# Variants of an antibody Fv against a Marinomonas YqcC-like protein

The target was a YqcC-like domain-containing protein from Marinomonas.

Target sequence: MNTAYPMHSRLAELLINVEMVMREGGLWECEPPSEQAMQSNVPFCVDTMSFAQWLRYIMVEKFKVLIEHGAPLPKQCHVSPMAVEAFKEMDPTVLKNLVKRLDKIDQHLSSQTLSDNSVS

Starting Fv, each chain numbered sequentially: VH: QVQLVQSGAEVKKPGSSVKVSCKASGGSLRNYFVHWVRQAPGQGLEWMGIINPRQGKTYYNQRFKGRVTITADESTSTAYMELSSLRSEDTAVYYCAREAIKLTEPDGFDVWGQGTLVTVSS VL: DIVMTQTPLSLSVTPGQPASISCRSSQSLDHLDGFKNLHWYLQKPGQSPQLLIYEASNRASGVPDRFSGSGSGTDFTLKISRVEAEDVGVYYCMQTKTNLITFGQGTKLEIK

The two are predicted to dock like this:
């Protein structure tokens, strides 16, 4: 049990909630991107894969690895604004539910910066 | 502060159409869904449909059987609702309302238009 | 369709006394993560509806703290700790769990 990492444990819960709403919206069942698509240097790999593929196969997988190893988490995350644009043609309820859970991740990771400079 | 300003009252004959406008003043609609809700005299609230003004994606209450068309013009921050094949039962006040897409705003319908009375009479 | 049932449909309250309005849904309004898809509105006489409570328990901006919301699953309650004359109107609950948004029938609050 890895209770020594409360930031990582909370992120794991938030990732489960993202998967839940992606499944509800029919977004989770997408093909894995090719190895070449994974090598994109463009933010969110917008040139090589869909945003649903990026969420499932890039973001979720990267965060799982960080959680597994107890590694430092990113201190800035702005995934929810990208979802609003990328999924602009999605059913409104699906978009709303997904954005709310991505906002939780963005807020959670950004909360780390409030305590960085308090050590003296 | 954002206001939703709707077009004025209308009197219509059965079988005709009505188009109600809803303009955001003091802000834009780009990060909000726009909903349409109606209220017949002395009755409760009935949800009609939703639009994402960025892309025009809509979802409608099937009770209206394709008679409702919701559109938006993001550049003028205006949404529209058109109801066709009007019947006397469509006499109601029609409201637009916004719903934030992001958590940085309150959830639910936080701003409502003033309402537009549509009267359908022969 | 999620059916929303409010009780009572009408209530008459002496100023300064508490009031309680119940909203029951035909299906759970909770997501598995505990997010609650239930909101409360007040429509004062001659006015548009105004948001009071969102996500079951959060007061909207400018709403007095005498208003509170609670509940989960299929059972939700709006409470007014001390009713004032300005609280007169019709109260509606609304669910946003599904694409088809539905309202309760409304509860008319009057002053005795």
């Amino acid at each position: 049990m890895n209770t020594a990492y409360p930031m990582h444990s909370r992120l794991a819960e938030l990732l489960i909630n993202v998967e839940m709403v992606m499944r509800e919206g029919g977004l989770w069942e997408c093909e894995p991107p090719s190895e070449q698509a994974m090598q994109s240097n463009v933010p969110f790999c917008v040139d090589t894969m869909s945003f649903a593929q990026w969420l499932r196969y890039i973001m979720v997988e990267k965060f799982k690895v960080l959680i597994e190893h107890g590694a430092p988490l990113p201190k800035q995350c702005h995934v929810s604004p990208m979802a609003v644009e990328a999924f602009k043609e999605m059913d409104p309820t699906v978009l709303k539910n997904l954005v709310k859970r991505l906002d939780k991740i963005d807020q959670h990771l950004s909360s780390q910066t409030l305590s960085d400079n308090s050590v003296s | 502060q954002v206001q939703l300003v709707q077009s004025g009252a209308e009197v219509k004959k059965p079988g005709s159409s009505v188009k109600v406008s809803c303009k955001a003043s003091g802000g834009s609609l780009r990060n909000y869904f726009v909903h349409w809700v109606r209220q017949a005299p002395g009755q409760g609230l009935e949800w009609m449909g939703i639009i994402n003004p960025r892309q025009g994606k809509t979802y409608y209450n099937q009770r209206f059987k394709g008679r409702v068309t919701i559109t938006a013009d993001e550049s003028t921050s205006t949404a529209y609702m058109e109801l066709s094949s009007l019947r006397s039962e469509d006499t109601a006040v029609y409201y637009c309302a916004r719903e934030a897409i992001k958590l940085t705003e309150p959830d639910g319908f936080d701003v409502w238009g003033q309402g537009t009375l549509v009267t359908v009479s022969s | 369709d999620i059916v929303m049932t409010q009780t009572p449909l009408s209530l008459s309250v002496t100023p300064g006394q508490p009031a309680s309005i119940s909203c029951r849904s035909s299906q759970s309004l909770d997501h598995l993560d505990g997010f609650k898809n239930l909101h409360w509105y007040l429509q004062k006489p001659g006015q548009s509806p105004q948001l009071l409570i969102y996500e079951a328990s959060n007061r909207a901006s400018g709403v007095p703290d005498r208003f509170s919301g609670s509940g989960s699953g299929t059972d939700f309650t709006l409470k007014i700790s001390r009713v004032e004359a300005e609280d007169v109107g019709v109260y509606y609950c609304m669910q946003t769990k599904t694409n088809l948004i539905t309202f309760g029938q409304g509860t008319k609050l009057e002053i005795k």

Every structure and every effect on binding described here was computed rather than measured.

## Light-chain His31Asn + Asp33Tyr

The main point about light-chain His31Asn + Asp33Tyr was that it was predicted to weaken the interaction greatly. In the starting design, His31 had hydrogen-bonded to target Glu24, Asp33 had formed a salt bridge with target Arg101, and both had rested against target Met20. The variant could not be placed reliably on the target, so the loss of these polar anchors was only a plausible explanation. The starting design remained the current lead.

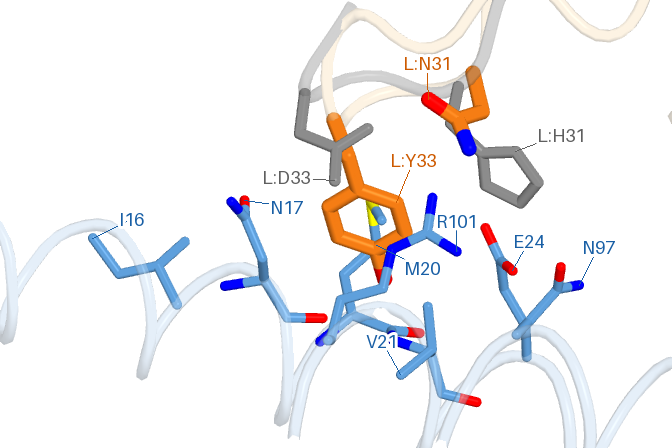
Light-chain His31Asn + Asp33Tyr is laid onto the earlier pose, with old side chains gray, new ones orange and target residues, including Met20, Glu24 and Arg101, blue. Only one of the repeated predictions is pictured each time, with dashes for its possible hydrogen bonds; the text follows the consensus of the predictions, so the two can differ.

## Heavy-chain Asn52Trp

Heavy-chain Asn52Trp was predicted to make the Fv a far looser binder than the current lead. Asn52 had only grazed target Lys88 and Leu95, and no dependable model of the complex emerged with tryptophan. The bulky indole may have found no room there, and it was not kept.

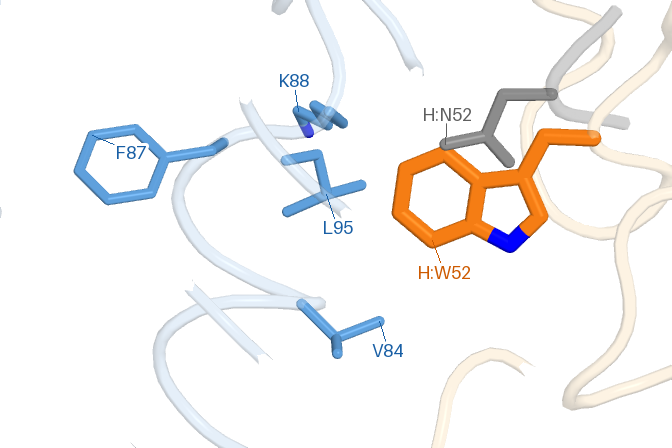
Heavy-chain Asn52Trp is shown with target Val84, Phe87, Lys88 and Leu95.

## Light-chain Leu32Phe

With light-chain Leu32Phe, binding was expected to increase greatly over the current lead. Leucine had packed against target Met20 alone, whereas phenylalanine lay across target Asn17, Met20, Val21 and Glu24, about two turns of a helix. The broad ring probably buried more of that surface. Light-chain His31 also gained packing against target Glu24 and Asn97, and heavy-chain Arg30 formed a salt bridge with target Glu85. This variant became the current lead.

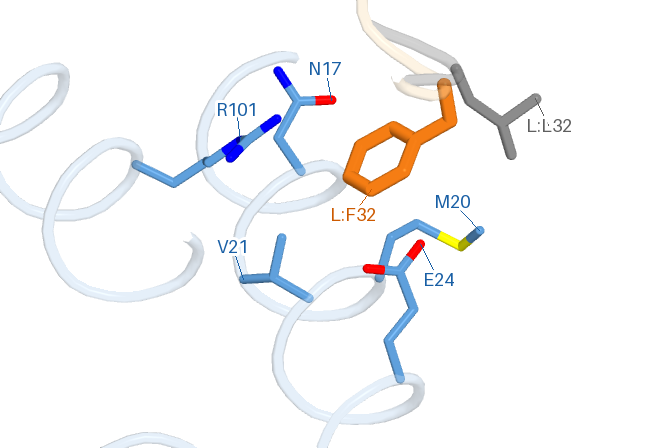
Light-chain Leu32Phe is shown with target Asn17, Met20, Val21 and Glu24.

## Light-chain Phe32Pro

Set against the current lead, light-chain Phe32Pro was far inferior in predicted binding. It removed the ring that had spanned the target helix, and no trustworthy bound structure was obtained. Proline offers little surface and restricts the backbone, so it may have both cost packing and distorted CDR-L1. Phenylalanine stayed.

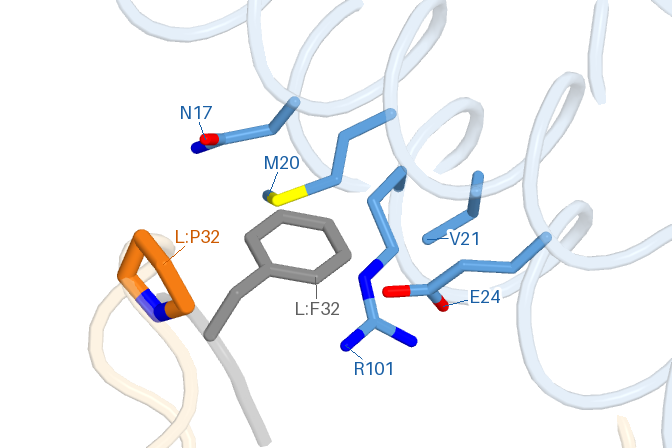
Light-chain Phe32Pro is shown with target Asn17, Met20, Val21 and Glu24.

## Heavy-chain Ile101Val

For predicted binding, heavy-chain Ile101Val was harmful. In CDR-H3, isoleucine had touched both Val84 and Val99 of the target, while valine, one carbon smaller, reached only Val84. The salt bridge from heavy-chain Arg30 to target Glu85 was among the other losses. The extra carbon apparently helped span this hydrophobic patch, and isoleucine was retained.

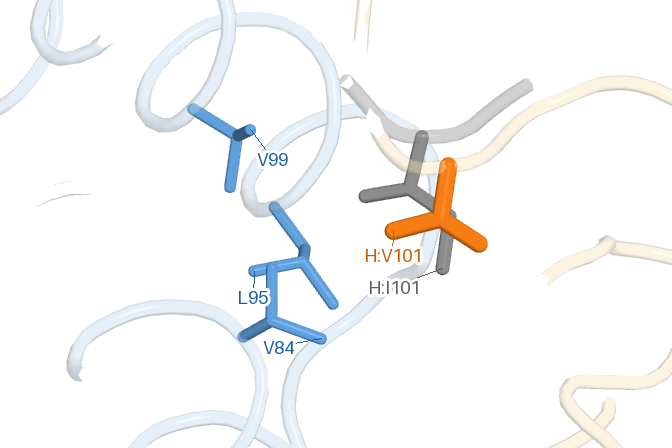
Heavy-chain Ile101Val is shown with target Val84, Leu95 and Val99.

## Heavy-chain Gln55Pro + light-chain Asp33Tyr

Heavy-chain Gln55Pro + light-chain Asp33Tyr sharply weakened the modelled interaction. Proline kept glutamine's contact with target Lys88 but not with Glu89, and heavy-chain Asn52 lost its hydrogen bond to the Lys88 backbone. Tyrosine still touched target Asn17 but could not replace aspartate's salt bridge with target Arg101. Both variants carrying Asp33Tyr had now fared badly, which suggested that the charge mattered, although neither isolated it. The current lead was unchanged.

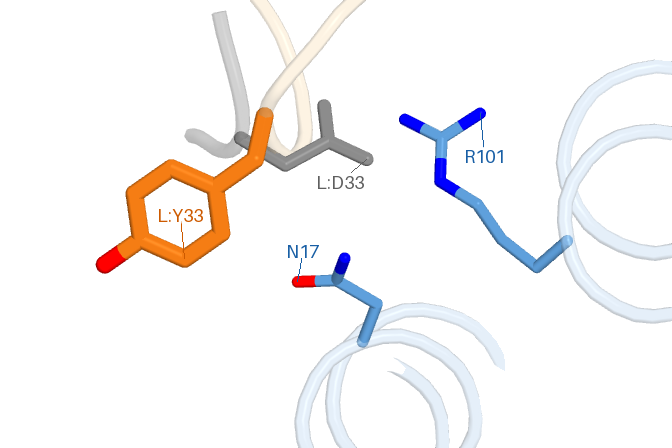
Light-chain Asp33Tyr is shown with target Asn17 and Arg101.

## Light-chain Thr96Tyr

Light-chain Thr96Tyr was expected to give a much looser binder than the current lead. This CDR-L3 threonine had scarcely reached target Lys96. Tyrosine packed against that lysine, while light-chain His31 lost its packing against target Glu24. These small changes did not explain so large a decline. Threonine was kept.

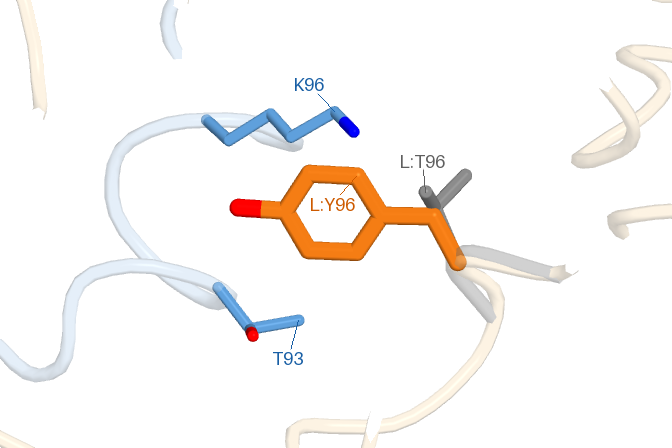
Light-chain Thr96Tyr is shown with target Thr93 and Lys96.

## Heavy-chain Gln55Tyr

With heavy-chain Gln55Tyr, binding was expected to fall well below that of the current lead. Glutamine had lain against target Lys88 and Glu89, and tyrosine exchanged the Glu89 contact for packing and a hydrogen bond with target Glu85. Meanwhile, heavy-chain Arg30, Phe33 and Asn52 lost their respective contacts with target Glu85, Leu95 and the Lys88 backbone. The ring seemed to fit only at its neighbours' expense, and it was dropped.

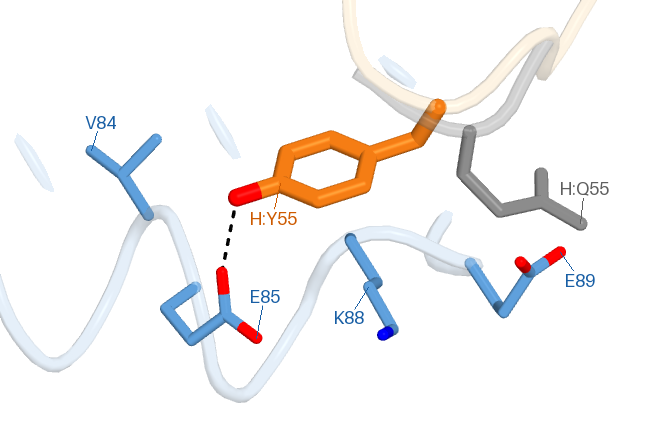
Heavy-chain Gln55Tyr is shown with target Glu85, Lys88 and Glu89.

## Heavy-chain Gln55Lys

Compared with the current lead, heavy-chain Gln55Lys was essentially indistinguishable in computed binding. Lysine preserved the packing against target Lys88 and Glu89 and added a salt bridge to the latter. The nearby positive charge of target Lys88, or the cost of shedding water, may have cancelled that gain. The substitution was not carried forward.

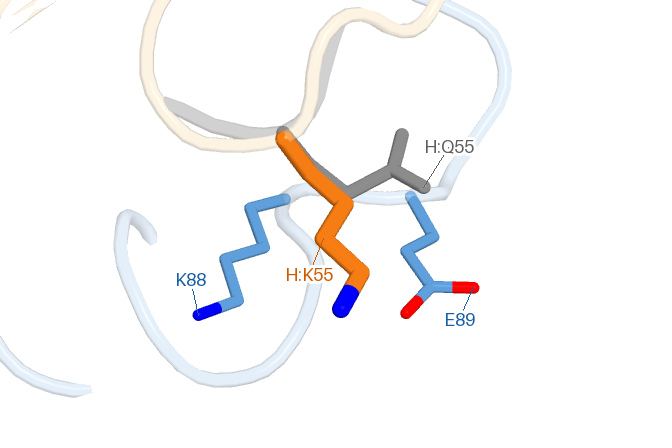
Heavy-chain Gln55Lys is shown with target Lys88 and Glu89.

## Heavy-chain Gln55Glu + light-chain His31Asn

For predicted binding, heavy-chain Gln55Glu + light-chain His31Asn was of little consequence. Glutamate formed a salt bridge with target Lys88 but sat near the like charge of target Glu89. Asparagine gave up histidine's hydrogen bonds to target Glu24 and Arg101 and made only glancing contact. Either those bonds contributed little or the two substitutions offset each other. The current lead stood.

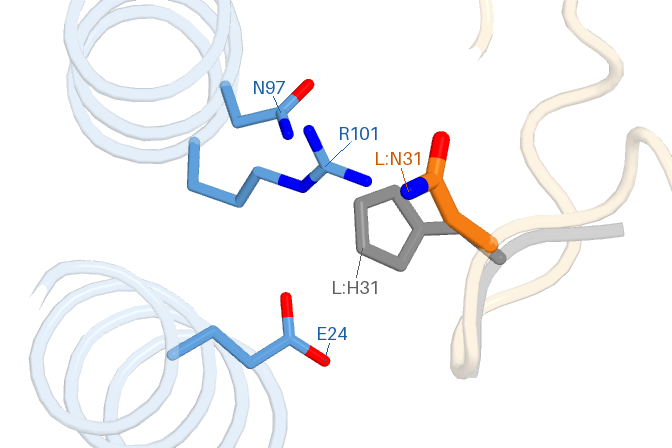
Light-chain His31Asn is shown with target Glu24, Asn97 and Arg101.

## Heavy-chain Lys102Phe + light-chain His31Asp

The main point about heavy-chain Lys102Phe + light-chain His31Asp was that it strengthened the predicted interaction. Phenylalanine surrendered lysine's hydrogen bond to target Ser80 and salt bridge with target Asp103, but covered a largely nonpolar patch of target Ser80, Pro81, Val84 and Val99. Aspartate replaced histidine's contacts with a salt bridge to target Arg101.

Target Lys96 also gained a backbone hydrogen bond from heavy-chain Ala100 and a salt bridge with heavy-chain Asp107, although some contacts with target Lys88 and Leu95 were lost. Both new side chains appeared to suit their surroundings, and neither could be credited alone. The variant became the current lead.

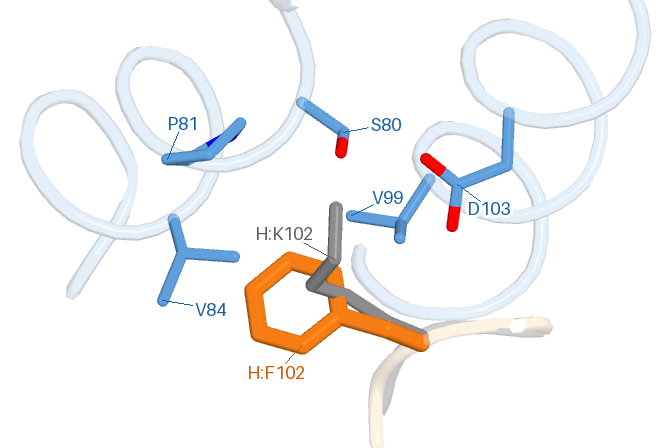
Heavy-chain Lys102Phe is shown with target Ser80, Pro81, Val84, Val99 and Asp103.

## Heavy-chain Arg54Lys + Phe102Tyr

Heavy-chain Arg54Lys + Phe102Tyr was predicted to make the Fv neither appreciably tighter nor looser than the current lead. Lysine kept arginine's salt bridge with target Glu85 but lost its packing against target Val84, and tyrosine covered the same patch as phenylalanine. Conserving the charge and the ring apparently sufficed. The pair was not adopted.

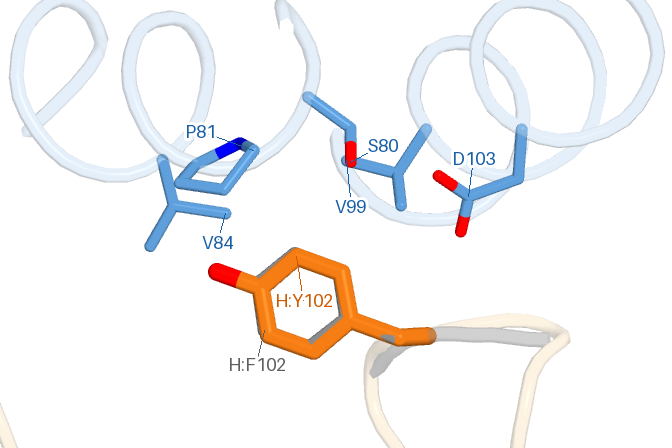
Heavy-chain Phe102Tyr is shown with target Ser80, Pro81, Val84 and Val99.

## Heavy-chain Asp107Glu + light-chain Phe35Val

With heavy-chain Asp107Glu + light-chain Phe35Val, binding was expected to decrease steeply from the current lead. Aspartate had paired with both Lys96 and Lys100 of the target, but glutamate paired only with Lys100. Phenylalanine had lain along target Lys100, Arg101 and Lys104, and valine likewise reached only Lys100. Despite some new packing elsewhere, both substitutions thinned the contacts with this basic helix, which probably explained the decline. Neither was kept.

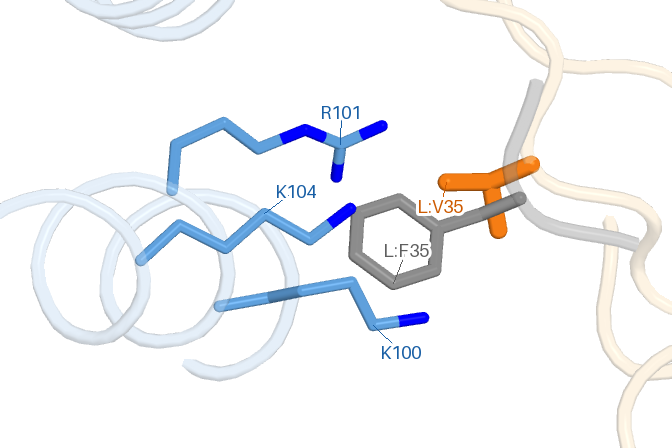
Light-chain Phe35Val is shown with target Lys100, Arg101 and Lys104.

## Heavy-chain Gln55Gly + Phe102Tyr

Set against the current lead, heavy-chain Gln55Gly + Phe102Tyr was superior in predicted binding. Glycine all but abandoned glutamine's contact with target Lys88, and tyrosine again matched phenylalanine's contacts. The gains lay elsewhere: heavy-chain Asn52 recovered its hydrogen bond to the target Lys88 backbone, and heavy-chain Arg54 and Phe33 again packed against target Lys88 and Leu95, respectively.

Glycine may have let CDR-H2 settle more comfortably. The earlier neutral result with Phe102Tyr fitted that reading, though neither substitution was tested alone. This variant became the current lead.

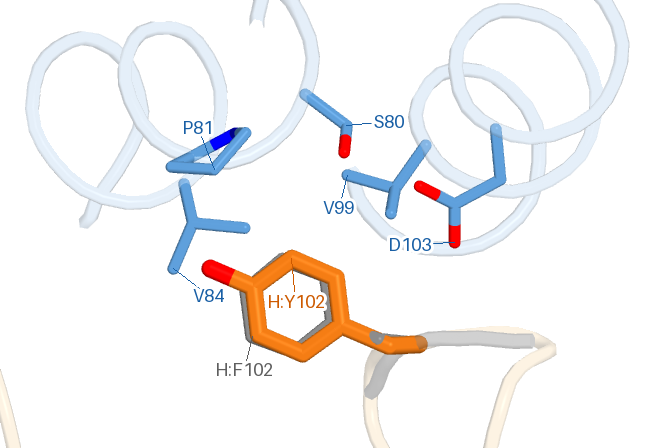
Heavy-chain Phe102Tyr is shown with target Ser80, Pro81, Val84 and Val99.

## Heavy-chain Ala100Asp + light-chain Asn37Gln

For computed binding, heavy-chain Ala100Asp + light-chain Asn37Gln was very harmful. Alanine's backbone had hydrogen-bonded to target Lys96, whereas aspartate made no lasting contact, and neighbouring heavy-chain Ile101 lost its hold on target Val99. Glutamine, like asparagine, only brushed target Lys100. A disturbed CDR-H3 may have outweighed new contacts with target Glu85 and Thr93, but the blame could not be apportioned. The pair was rejected.

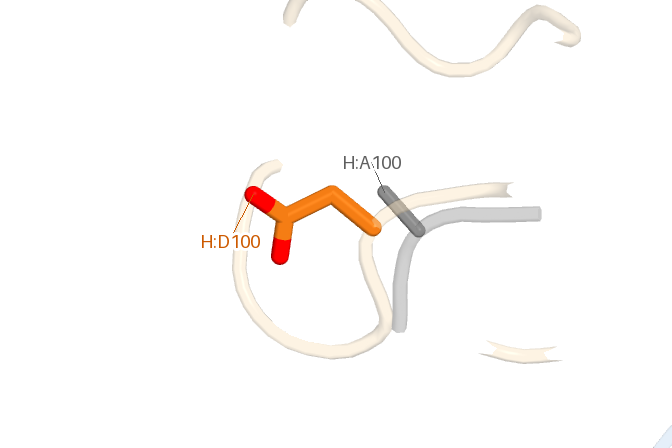
Heavy-chain Ala100Asp is shown, with no target residue near enough to draw.

## The highest-ranked design

The best design carried heavy-chain Gln55Gly + Lys102Tyr and light-chain His31Asp + Leu32Phe. It was predicted to bind far better than the starting Fv, and its interface was modelled with confidence.

Final Fv: VH: QVQLVQSGAEVKKPGSSVKVSCKASGGSLRNYFVHWVRQAPGQGLEWMGIINPRGGKTYYNQRFKGRVTITADESTSTAYMELSSLRSEDTAVYYCAREAIYLTEPDGFDVWGQGTLVTVSS VL: DIVMTQTPLSLSVTPGQPASISCRSSQSLDDFDGFKNLHWYLQKPGQSPQLLIYEASNRASGVPDRFSGSGSGTDFTLKISRVEAEDVGVYYCMQTKTNLITFGQGTKLEIK

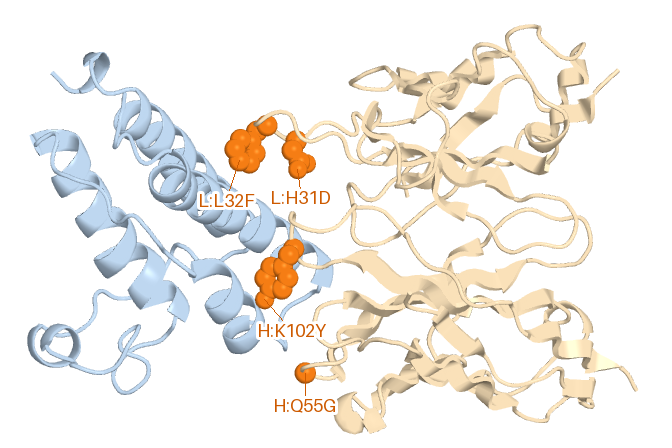
The final complex is shown with the target pale blue, the binder pale orange and side chains that differ from the start as orange spheres.

## What this target wants from a binder

The predictions favored broad hydrophobic side chains against the target's helices: phenylalanine at light-chain 32 over target Met20 and Val21, and isoleucine at heavy-chain 101 beside an aromatic ring at 102 over target Val84 and Val99. Heavy-chain Phe33 and Ile50 against target Pro92, and heavy-chain Leu103 against target Lys100, Asp103 and Lys104, also lined the interface but were never varied.

Around the target's basic residues, they favored aspartates at light-chain 31 and 33 for target Arg101, heavy-chain Glu99 and Asp107 for target Lys96 and Lys100, and light-chain Phe35 along the long lysine and arginine side chains. In heavy-chain CDR-H2, the favored arrangement was Asn52, a positive residue at 54 facing target Glu85, and glycine at 55. Many of these preferences rested on paired substitutions or on contacts alone.

The predictions disfavored large rings at heavy-chain 52 and 55 or light-chain 96, proline at light-chain 32, a shorter side chain at heavy-chain 101 and, less certainly, aspartate at heavy-chain 100. An added contact did not by itself improve predicted binding, particularly when neighbouring contacts were lost.